# Side-chain changes in a nanobody directed at a STAS domain-containing protein

The site on this STAS domain-containing protein posed a problem of mixed chemistry. Its largely helical surface placed leucines and valines among glutamates and arginines, so a binder had to cover nonpolar side chains while accommodating charges that are costly to remove from water.

Target sequence: MRISHEDHGVTSLVALAGDFLEESCEVFKKTVSERFESGIRNIVLDMTGVAVIDSVGLESLLWVNDESTRNSGRFKMVGIGGNVSEALNVTRLVRRFDLEESVESAARSLR

Starting nanobody: QVQLQESGGGLVQPGGSLRLSCAASGRTSSSYFMGWFRQAPGKGREFVASILWGTDFTDYTDSVKGRFTISRDNAKNTMYLQMNNLKPEDTATYYCARYEIRAGGGGIPREEHWGQGTQVTVSS

Folding the sequences together gives this model.
Amino acid sequence: MRISHEDHGVTSLVALAGDFLEESCEVFKKTVSERFESGIRNIVLDMTGVAVIDSVGLESLLWVNDESTRNSGRFKMVGIGGNVSEALNVTRLVRRFDLEESVESAARSLR
Amino acid sequence: QVQLQESGGGLVQPGGSLRLSCAASGRTSSSYFMGWFRQAPGKGREFVASILWGTDFTDYTDSVKGRFTISRDNAKNTMYLQMNNLKPEDTATYYCARYEIRAGGGGIPREEHWGQGTQVTVSS
Repeated sequence: MRISHEDHGVTSLVALAGDFLEESCEVFKKTVSERFESGIRNIVLDMTGVAVIDSVGLESLLWVNDESTRNSGRFKMVGIGGNVSEALNVTRLVRRFDLEESVESAARSLR
Repeated sequence: QVQLQESGGGLVQPGGSLRLSCAASGRTSSSYFMGWFRQAPGKGREFVASILWGTDFTDYTDSVKGRFTISRDNAKNTMYLQMNNLKPEDTATYYCARYEIRAGGGGIPREEHWGQGTQVTVSS
């Protein structure tokens, strides 16, 4: 899985491309932790490039949500559809996350 | 290979309490879900409660919120369901389950493991 980010004020737009599986989760958590250490408080996670997720990937999303709250910030996800949406529904996690239609919508909600 | 063993079912009066246990063997260290489901006679199996192992995430069906508490003991590889203020509507066979999710193209199918069930009967 490839991870990129673009910082705007205290918000980081983090984009994922590839499979969000157990072997990717350590690098993902390290990337997010580095954003928080740099002074970021809000994470907008773009999952448009993610079609595969496992239970460890779902745990990592919960982790980011909890860490964002601890840092007095918010965690938003965009690009949720298909198999990732199904995973969130069957595990009953969908209501734990703040889902947005687009990066633009997520950015507006963080103003 | 995952094996699940339920215990703690029984006959109890309305308002009473029971604690169900689910001992798991053959666990890996990866994140996975464990949960309680129940099936009343003539009905489908319904979700009761779940925990994402290794996290603080728990979830409950609305009809048991405030009465049932799911918990874990990592050292014993055991999940619990504390059931308080039991009602006749809670009468069912209770199953514990362990399941892993892999959703997406070409991935490994979801694995599910089920216990044999333990009977809970709430009647006056």

All structures and effects on binding came from computation, and none was measured. Residues are numbered sequentially along each chain, without an antibody convention.

In the starting model, the nanobody's CDR1 and CDR2 loops lay across target residues including Glu22, Glu59, Leu62 and Arg92, while CDR3 met the target backbone at Ile53 and Ser55. Each variant was made from the best design so far and compared with it.

## F57I

The CDR2 change F57I was predicted to destabilize the complex greatly. Phe57 had rested against the target's Leu62, Leu93 and Arg96, whereas the variant could not be placed reliably. The shorter, branched isoleucine probably could not span the surface covered by the ring.

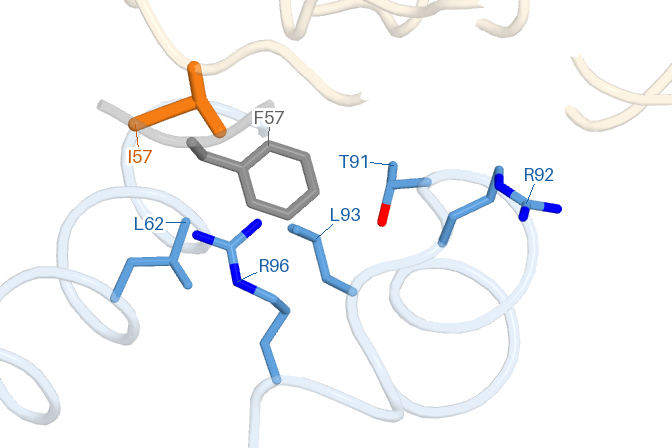
F57I near target Leu62, Leu93 and Arg96, with the old side chain in gray, the new one in orange and target residues in blue. In every panel, a dashed line is a polar contact in that particular model; some don't hold up in repeat predictions, and the text doesn't count them.

## L52D and E100Y

Combining L52D in CDR2 with E100Y in CDR3 was far inferior by the score. Leu52 had lain against target Glu59, and Glu100 had only grazed target Ser55. No dependable binding arrangement remained. Repulsion between Asp52 and the target glutamate was a plausible cause, although the two changes were not separated.

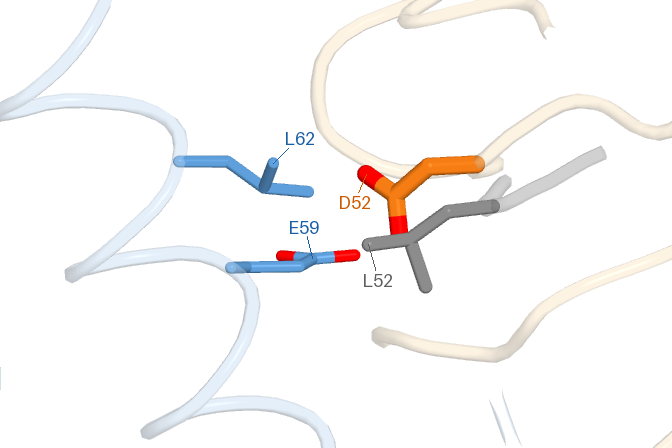
L52D beside target Glu59 and Leu62.

## S31Y

S31Y, in CDR1, was inferior by the score. Serine had touched target Val56 and Glu59. Tyrosine kept Val56 but exchanged Glu59 for packing and a hydrogen bond with target Glu22, while binder Asp59 lost its packing against target Arg92. The new contacts apparently did not repay these losses.

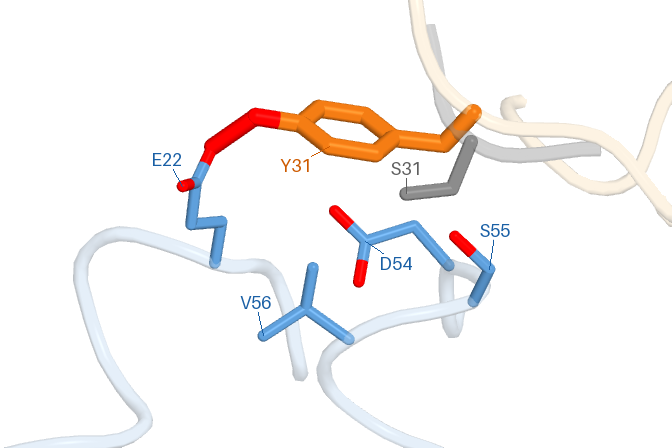
S31Y near target Glu22, Ser55 and Val56, with the old binder laid onto the new pose.

## G54N

G54N, in CDR2, was predicted to stabilize the complex and was carried forward. Neither glycine nor asparagine touched the target consistently, so the contacts did not explain the gain. Replacing a flexible glycine may have steadied the loop.

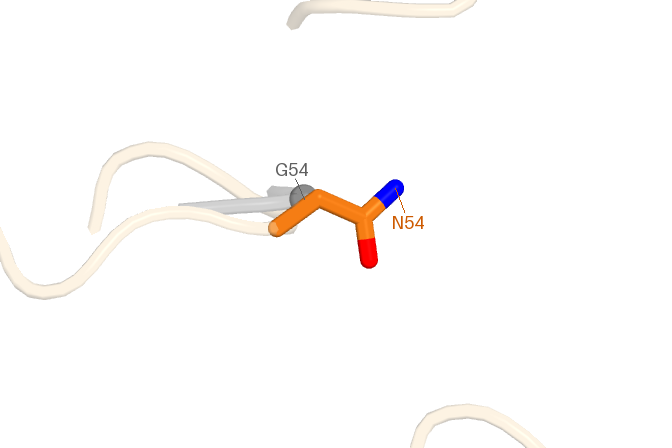
G54N, with no target residue close enough to be drawn.

## I101D

The CDR3 change I101D was far inferior by the score. Ile101 had hydrogen-bonded through its backbone to target Ser55 while its side chain met target Leu58 and Thr91. With aspartate, the model found no convincing complex, probably because a carboxylate was costly to bury on this largely nonpolar patch.

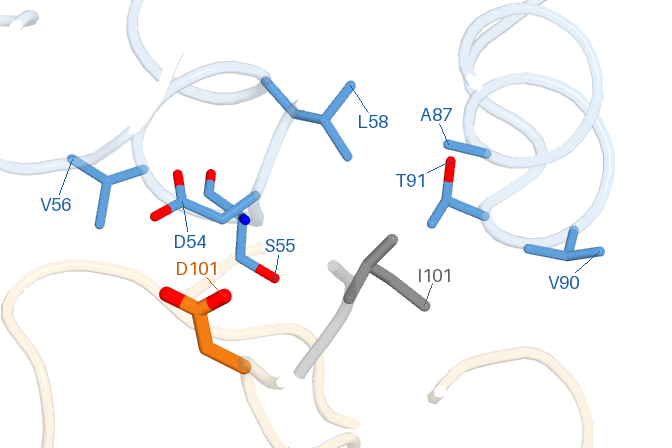
I101D laid onto the earlier design's pose, near target Ser55, Leu58 and Thr91.

## I101R and A103W

Together, the CDR3 changes I101R and A103W were predicted to destabilize the complex severely. Ile101 and Ala103 had paired their backbones with target Ser55 and Ile53, respectively, and Ala103 had also touched target Asn83. The variant's placement was uncertain. Either bulky replacement could have pushed the backbones apart, and arginine also brought a charge toward target Leu58.

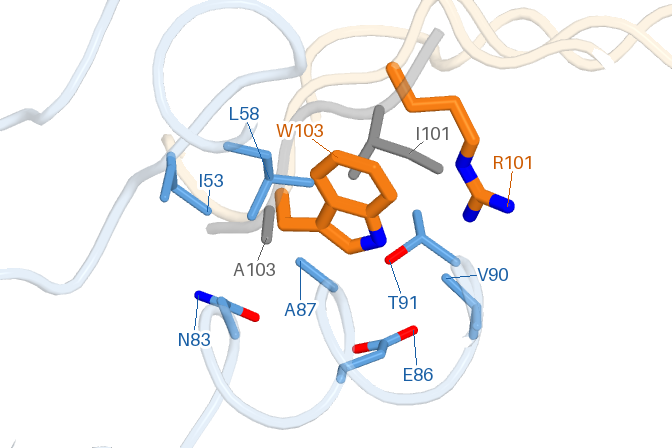
I101R and A103W among target Ile53, Leu58, Asn83 and Thr91.

## S30N and F33E

The CDR1 pair S30N and F33E was far inferior by the score. Ser30 had only brushed target Glu22 and Val56, but Phe33 had covered target Leu58, Thr91 and Leu93. No reliable complex emerged. Exchanging that ring for a charge seemed the likelier cause, though neither change was tested alone.

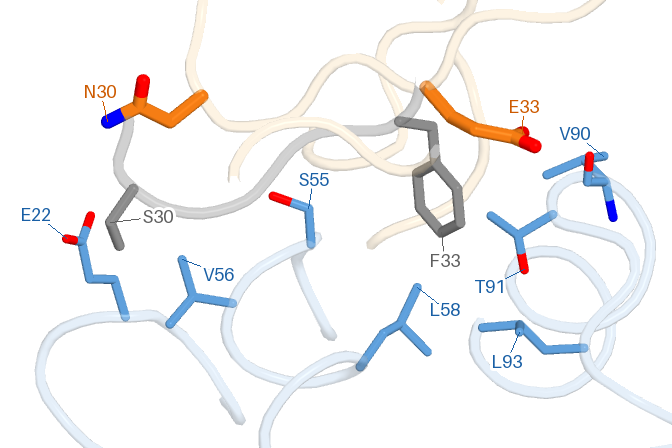
S30N and F33E with target Glu22, Leu58, Thr91 and Leu93.

## L52K

A large destabilization was predicted for L52K in CDR2. Leucine had packed against target Glu59, and although lysine could in principle pair with that acid, the variant had no well-defined placement. Since variants with either charge here fared badly, the position probably favored nonpolar packing, perhaps along the glutamate's methylene groups.

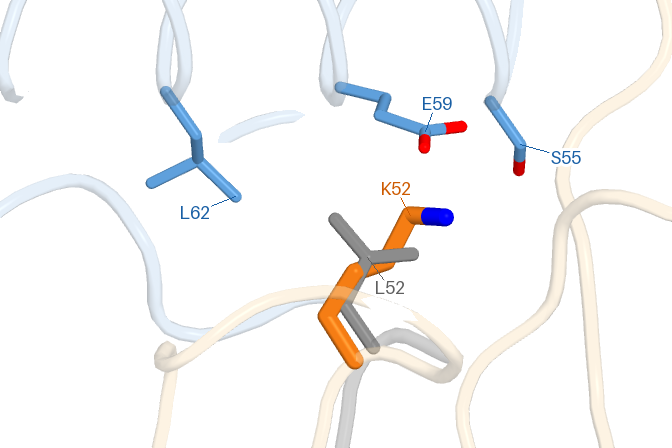
L52K near target Ser55, Glu59 and Leu62.

## G105E and G106S

G105E and G106S, in CDR3, were together superior by the score and joined G54N in the best design so far. Gly105 had lightly touched target Val52 and Asn83, and Glu105 grazed only Asn83. Position 106 had no lasting contact before or after. However, the backbone of binder Gly104 gained a hydrogen bond to target Asn83, suggesting that one or both changes favored a better-fitting loop shape.

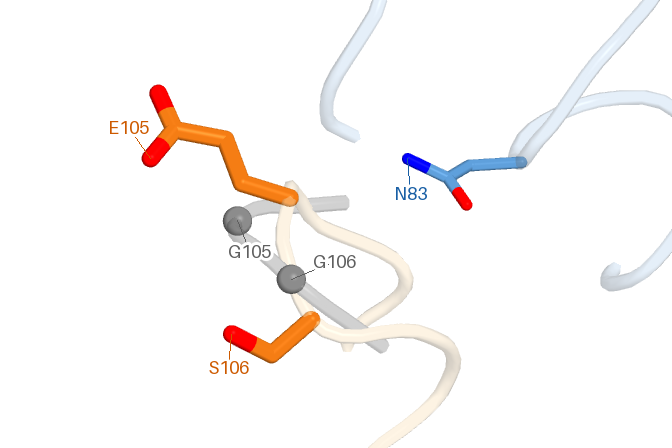
G105E and G106S near target Asn83.

## P109L

The CDR3 change P109L was predicted to stabilize the complex and was retained. Neither residue made steady contact with the target. Elsewhere, the backbone of binder Tyr60 gained a hydrogen bond to target Arg92, and binder Ser31 stopped packing against target Ser55. The benefit seemed indirect, possibly arising from release of proline's constraint on the backbone.

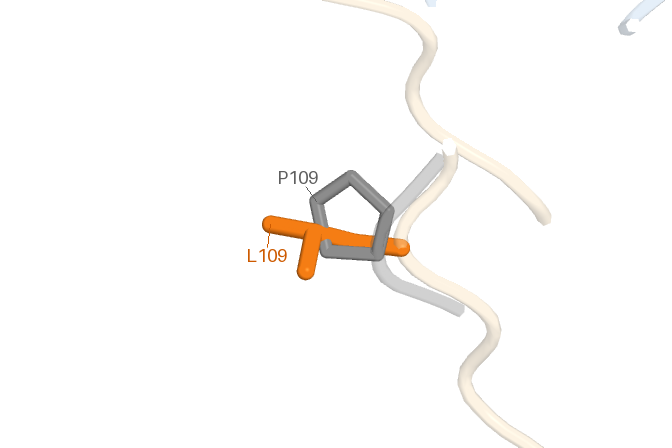
P109L, with no target residue near enough to be shown.

## F57Y

F57Y, which added a hydroxyl to the CDR2 ring, was inferior by the score. Tyrosine preserved the contacts with target Leu62, Leu93 and Arg96 and hydrogen-bonded to the backbone of target Arg92. Binder Lys65 also no longer lay near the like charge of target Arg95. These seemingly favorable differences did not explain the outcome, although partial burial of the hydroxyl may have cost more than its bond returned.

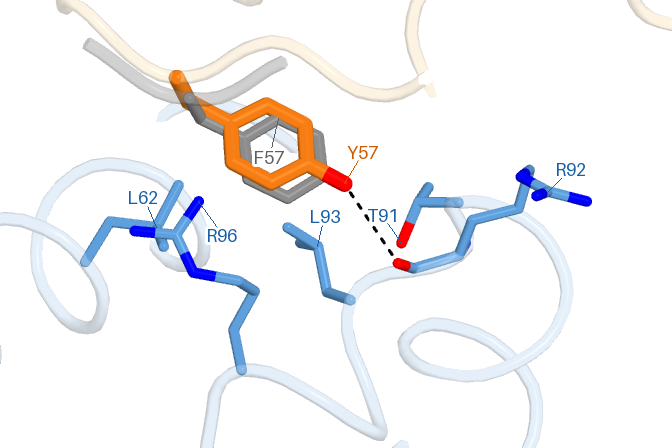
F57Y among target Leu62, Arg92, Leu93 and Arg96.

## F57Y and R110P

Pairing F57Y with the CDR3 change R110P was predicted to destabilize the complex. Tyr57 lost the phenylalanine's contacts with target Leu93 and Arg96, instead hydrogen-bonding to target Asp66 and the backbone of target Leu62. Arg110 had grazed target Val90, whereas Pro110 made no persistent contact. The tyrosine, already unfavorable alone, may have accounted for the result.

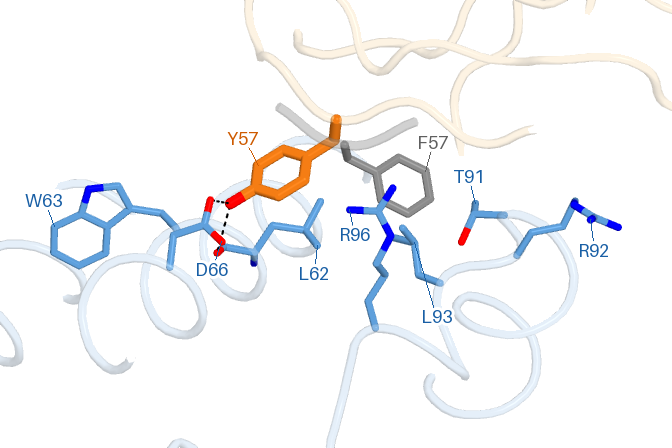
F57Y with target Leu62, Asp66, Leu93 and Arg96.

## S30T and R110K

S30T in CDR1 and R110K in CDR3 left the score essentially unchanged and were not adopted. Threonine kept serine's hydrogen bond to target Glu22, as expected of another small hydroxyl side chain. Lysine preserved the positive charge and gave up only arginine's marginal contact with target Val90.

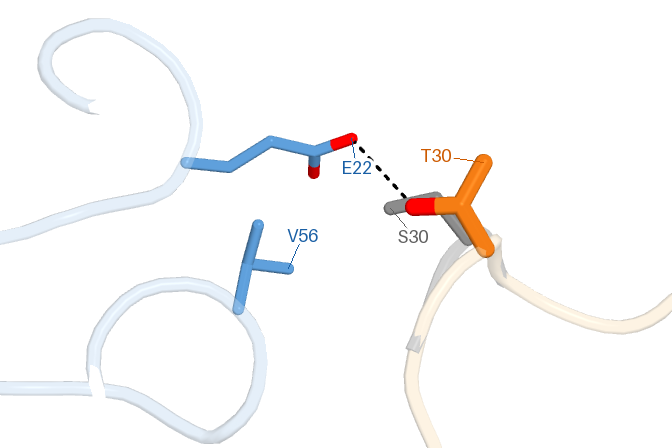
S30T beside target Glu22 and Val56.

## E112F

The CDR3 change E112F was inferior by the score. Neither glutamate nor phenylalanine engaged the target steadily, and binder Ile101 lost its contact with target Leu58. The ring had apparently found no partner on the target and may have disturbed the loop.

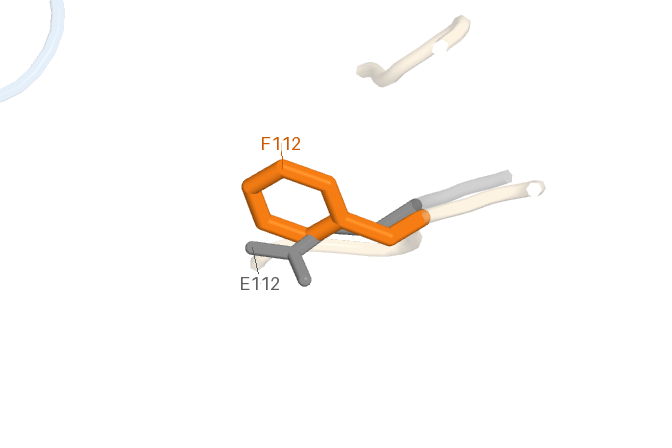
E112F, with no target residue within drawing distance.

## R110P and E112F

Made together in CDR3, R110P and E112F were predicted to stabilize the complex, and both were kept. Pro110 and Phe112 each settled against target Val90, which Arg110 had only skimmed and Glu112 had not engaged. Binder Ser31 gained hydrogen bonds to target Glu59 and the backbone of target Ser55, although some contacts with target Arg92 and Asp54 were lost.

Because E112F alone had been unfavorable, its effect appeared to depend on its neighbor. Proline may have shaped the loop so that both nonpolar side chains could reach the valine, but R110P was never tested by itself.

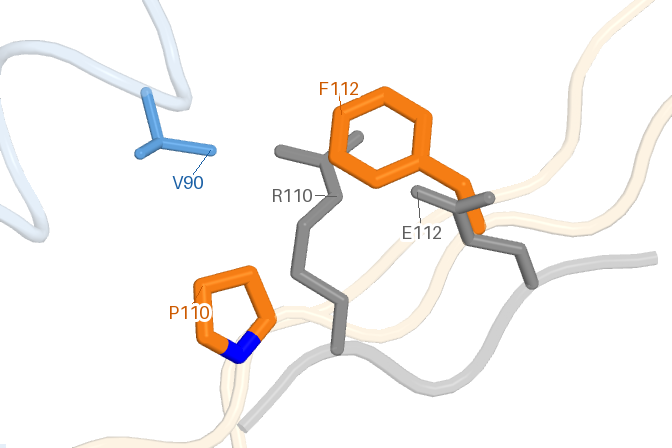
R110P and E112F with target Val90.

## L52G

Removing the CDR2 side chain through L52G was far inferior by the score. Glycine scarcely reached target Glu59, against which leucine had packed, and a new hydrogen bond from the backbone of binder Asn54 to that glutamate did not compensate. This uncharged replacement suggested that leucine's nonpolar bulk was itself valuable.

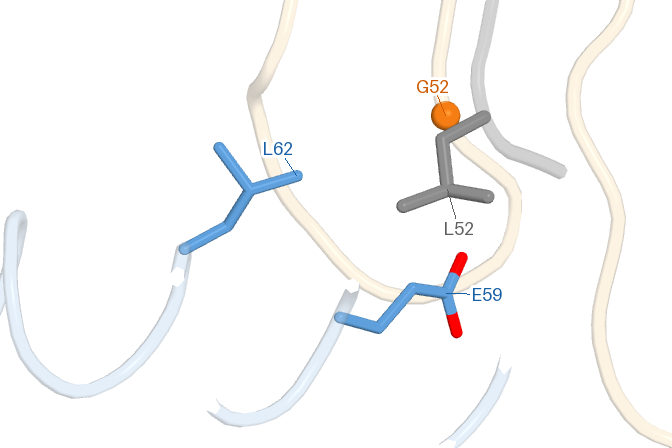
L52G near target Glu59 and Leu62.

## F112Y

F112Y, in CDR3, was about equal by the score, so phenylalanine stayed. Tyrosine touched target Val90 more lightly, and binder Ile101 lost its contact with target Ala87. The position seemed to tolerate a hydroxyl, perhaps because it remained accessible to water.

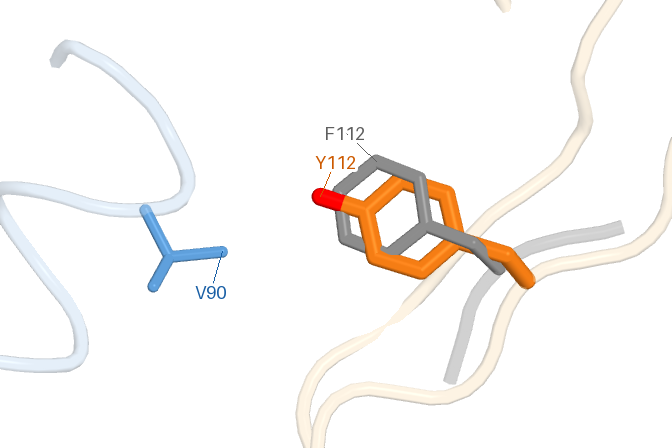
F112Y beside target Val90.

## A103V and I108L

The CDR3 changes A103V and I108L were predicted to destabilize the complex. Val103 kept alanine's contact with target Leu21 and added target Val52 and Asp54. Leu108 retained isoleucine's contacts with target Asn83, Glu86 and Ala87 and also reached Val52. Binder Phe33 gained packing against target Leu93, but binder Asp59 lost its salt bridge to target Arg92. The extra packing may have shifted the nanobody at the expense of that ion pair, though neither change could be singled out.

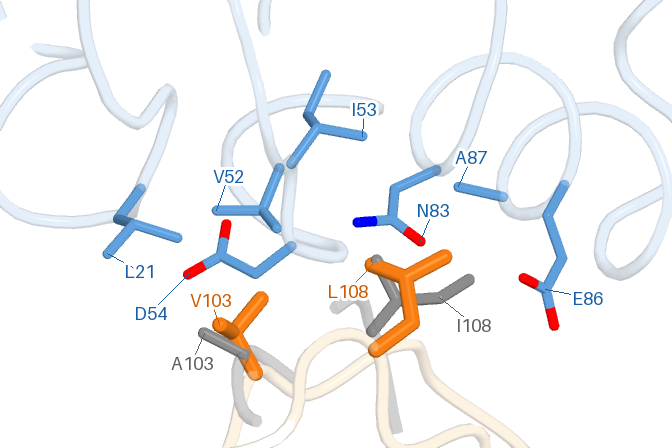
A103V and I108L among target Leu21, Val52, Asp54 and Asn83.

## D59A

D59A, in CDR2, was far inferior by the score. Alanine still touched target Arg92 but could not replace aspartate's salt bridge to it. Hydrogen bonds from binder Ser31 to target Ser55 and from binder Thr58 to target Arg96 also disappeared. Binder Asp56 gained a salt bridge to Arg96 but approached the like charge of target Asp66. The original ion pair had probably helped align the wider interface.

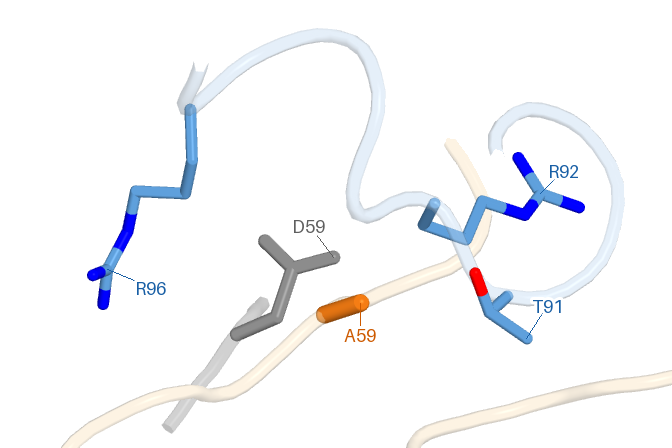
D59A near target Thr91, Arg92 and Arg96.

## The final design and the preferences of the site

The best design overall carried G54N, G105E, G106S, P109L, R110P and E112F. It was far superior to the starting nanobody by the score, and its interface was predicted with confidence.

Final nanobody: QVQLQESGGGLVQPGGSLRLSCAASGRTSSSYFMGWFRQAPGKGREFVASILWNTDFTDYTDSVKGRFTISRDNAKNTMYLQMNNLKPEDTATYYCARYEIRAGESGILPEFHWGQGTQVTVSS

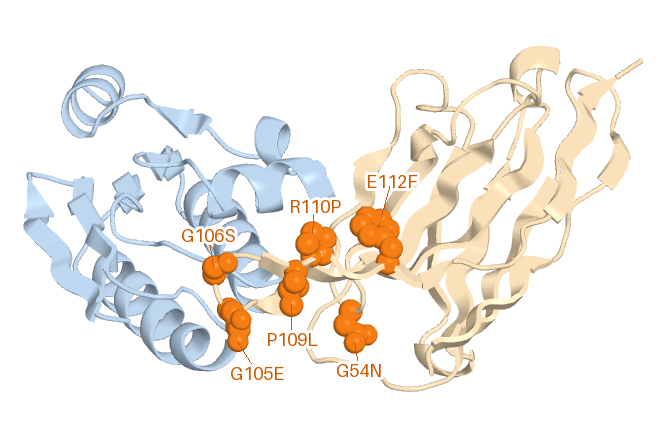
The final complex, with the target in pale blue, the binder in pale orange and side chains that differ from the start as orange spheres.

The predictions favored a preserved nonpolar core on the binder: Phe57 against target Leu62, Leu93 and Arg96, Leu52 against target Glu59, and Ile101 against target Leu58 and Thr91, with its backbone bonded to target Ser55. Binder Phe33 probably belonged to this core, although it was changed only in a pair. Around it, they favored an acid at binder position 59 for target Arg92, a small hydroxyl side chain at 30 for target Glu22, and serine over tyrosine at 31.

The predicted gains came from positions that had made little or no contact. These included polar residues in place of loop glycines, leucine at 109, and proline at 110 combined with an aromatic ring at 112 to cover target Val90. The predictions disfavored charging or shrinking the core residues, adding a hydroxyl at 57, removing the acid at 59, and both paired changes that enlarged Ala103. On this surface, they favored keeping the central contacts intact and adjusting the loops around them.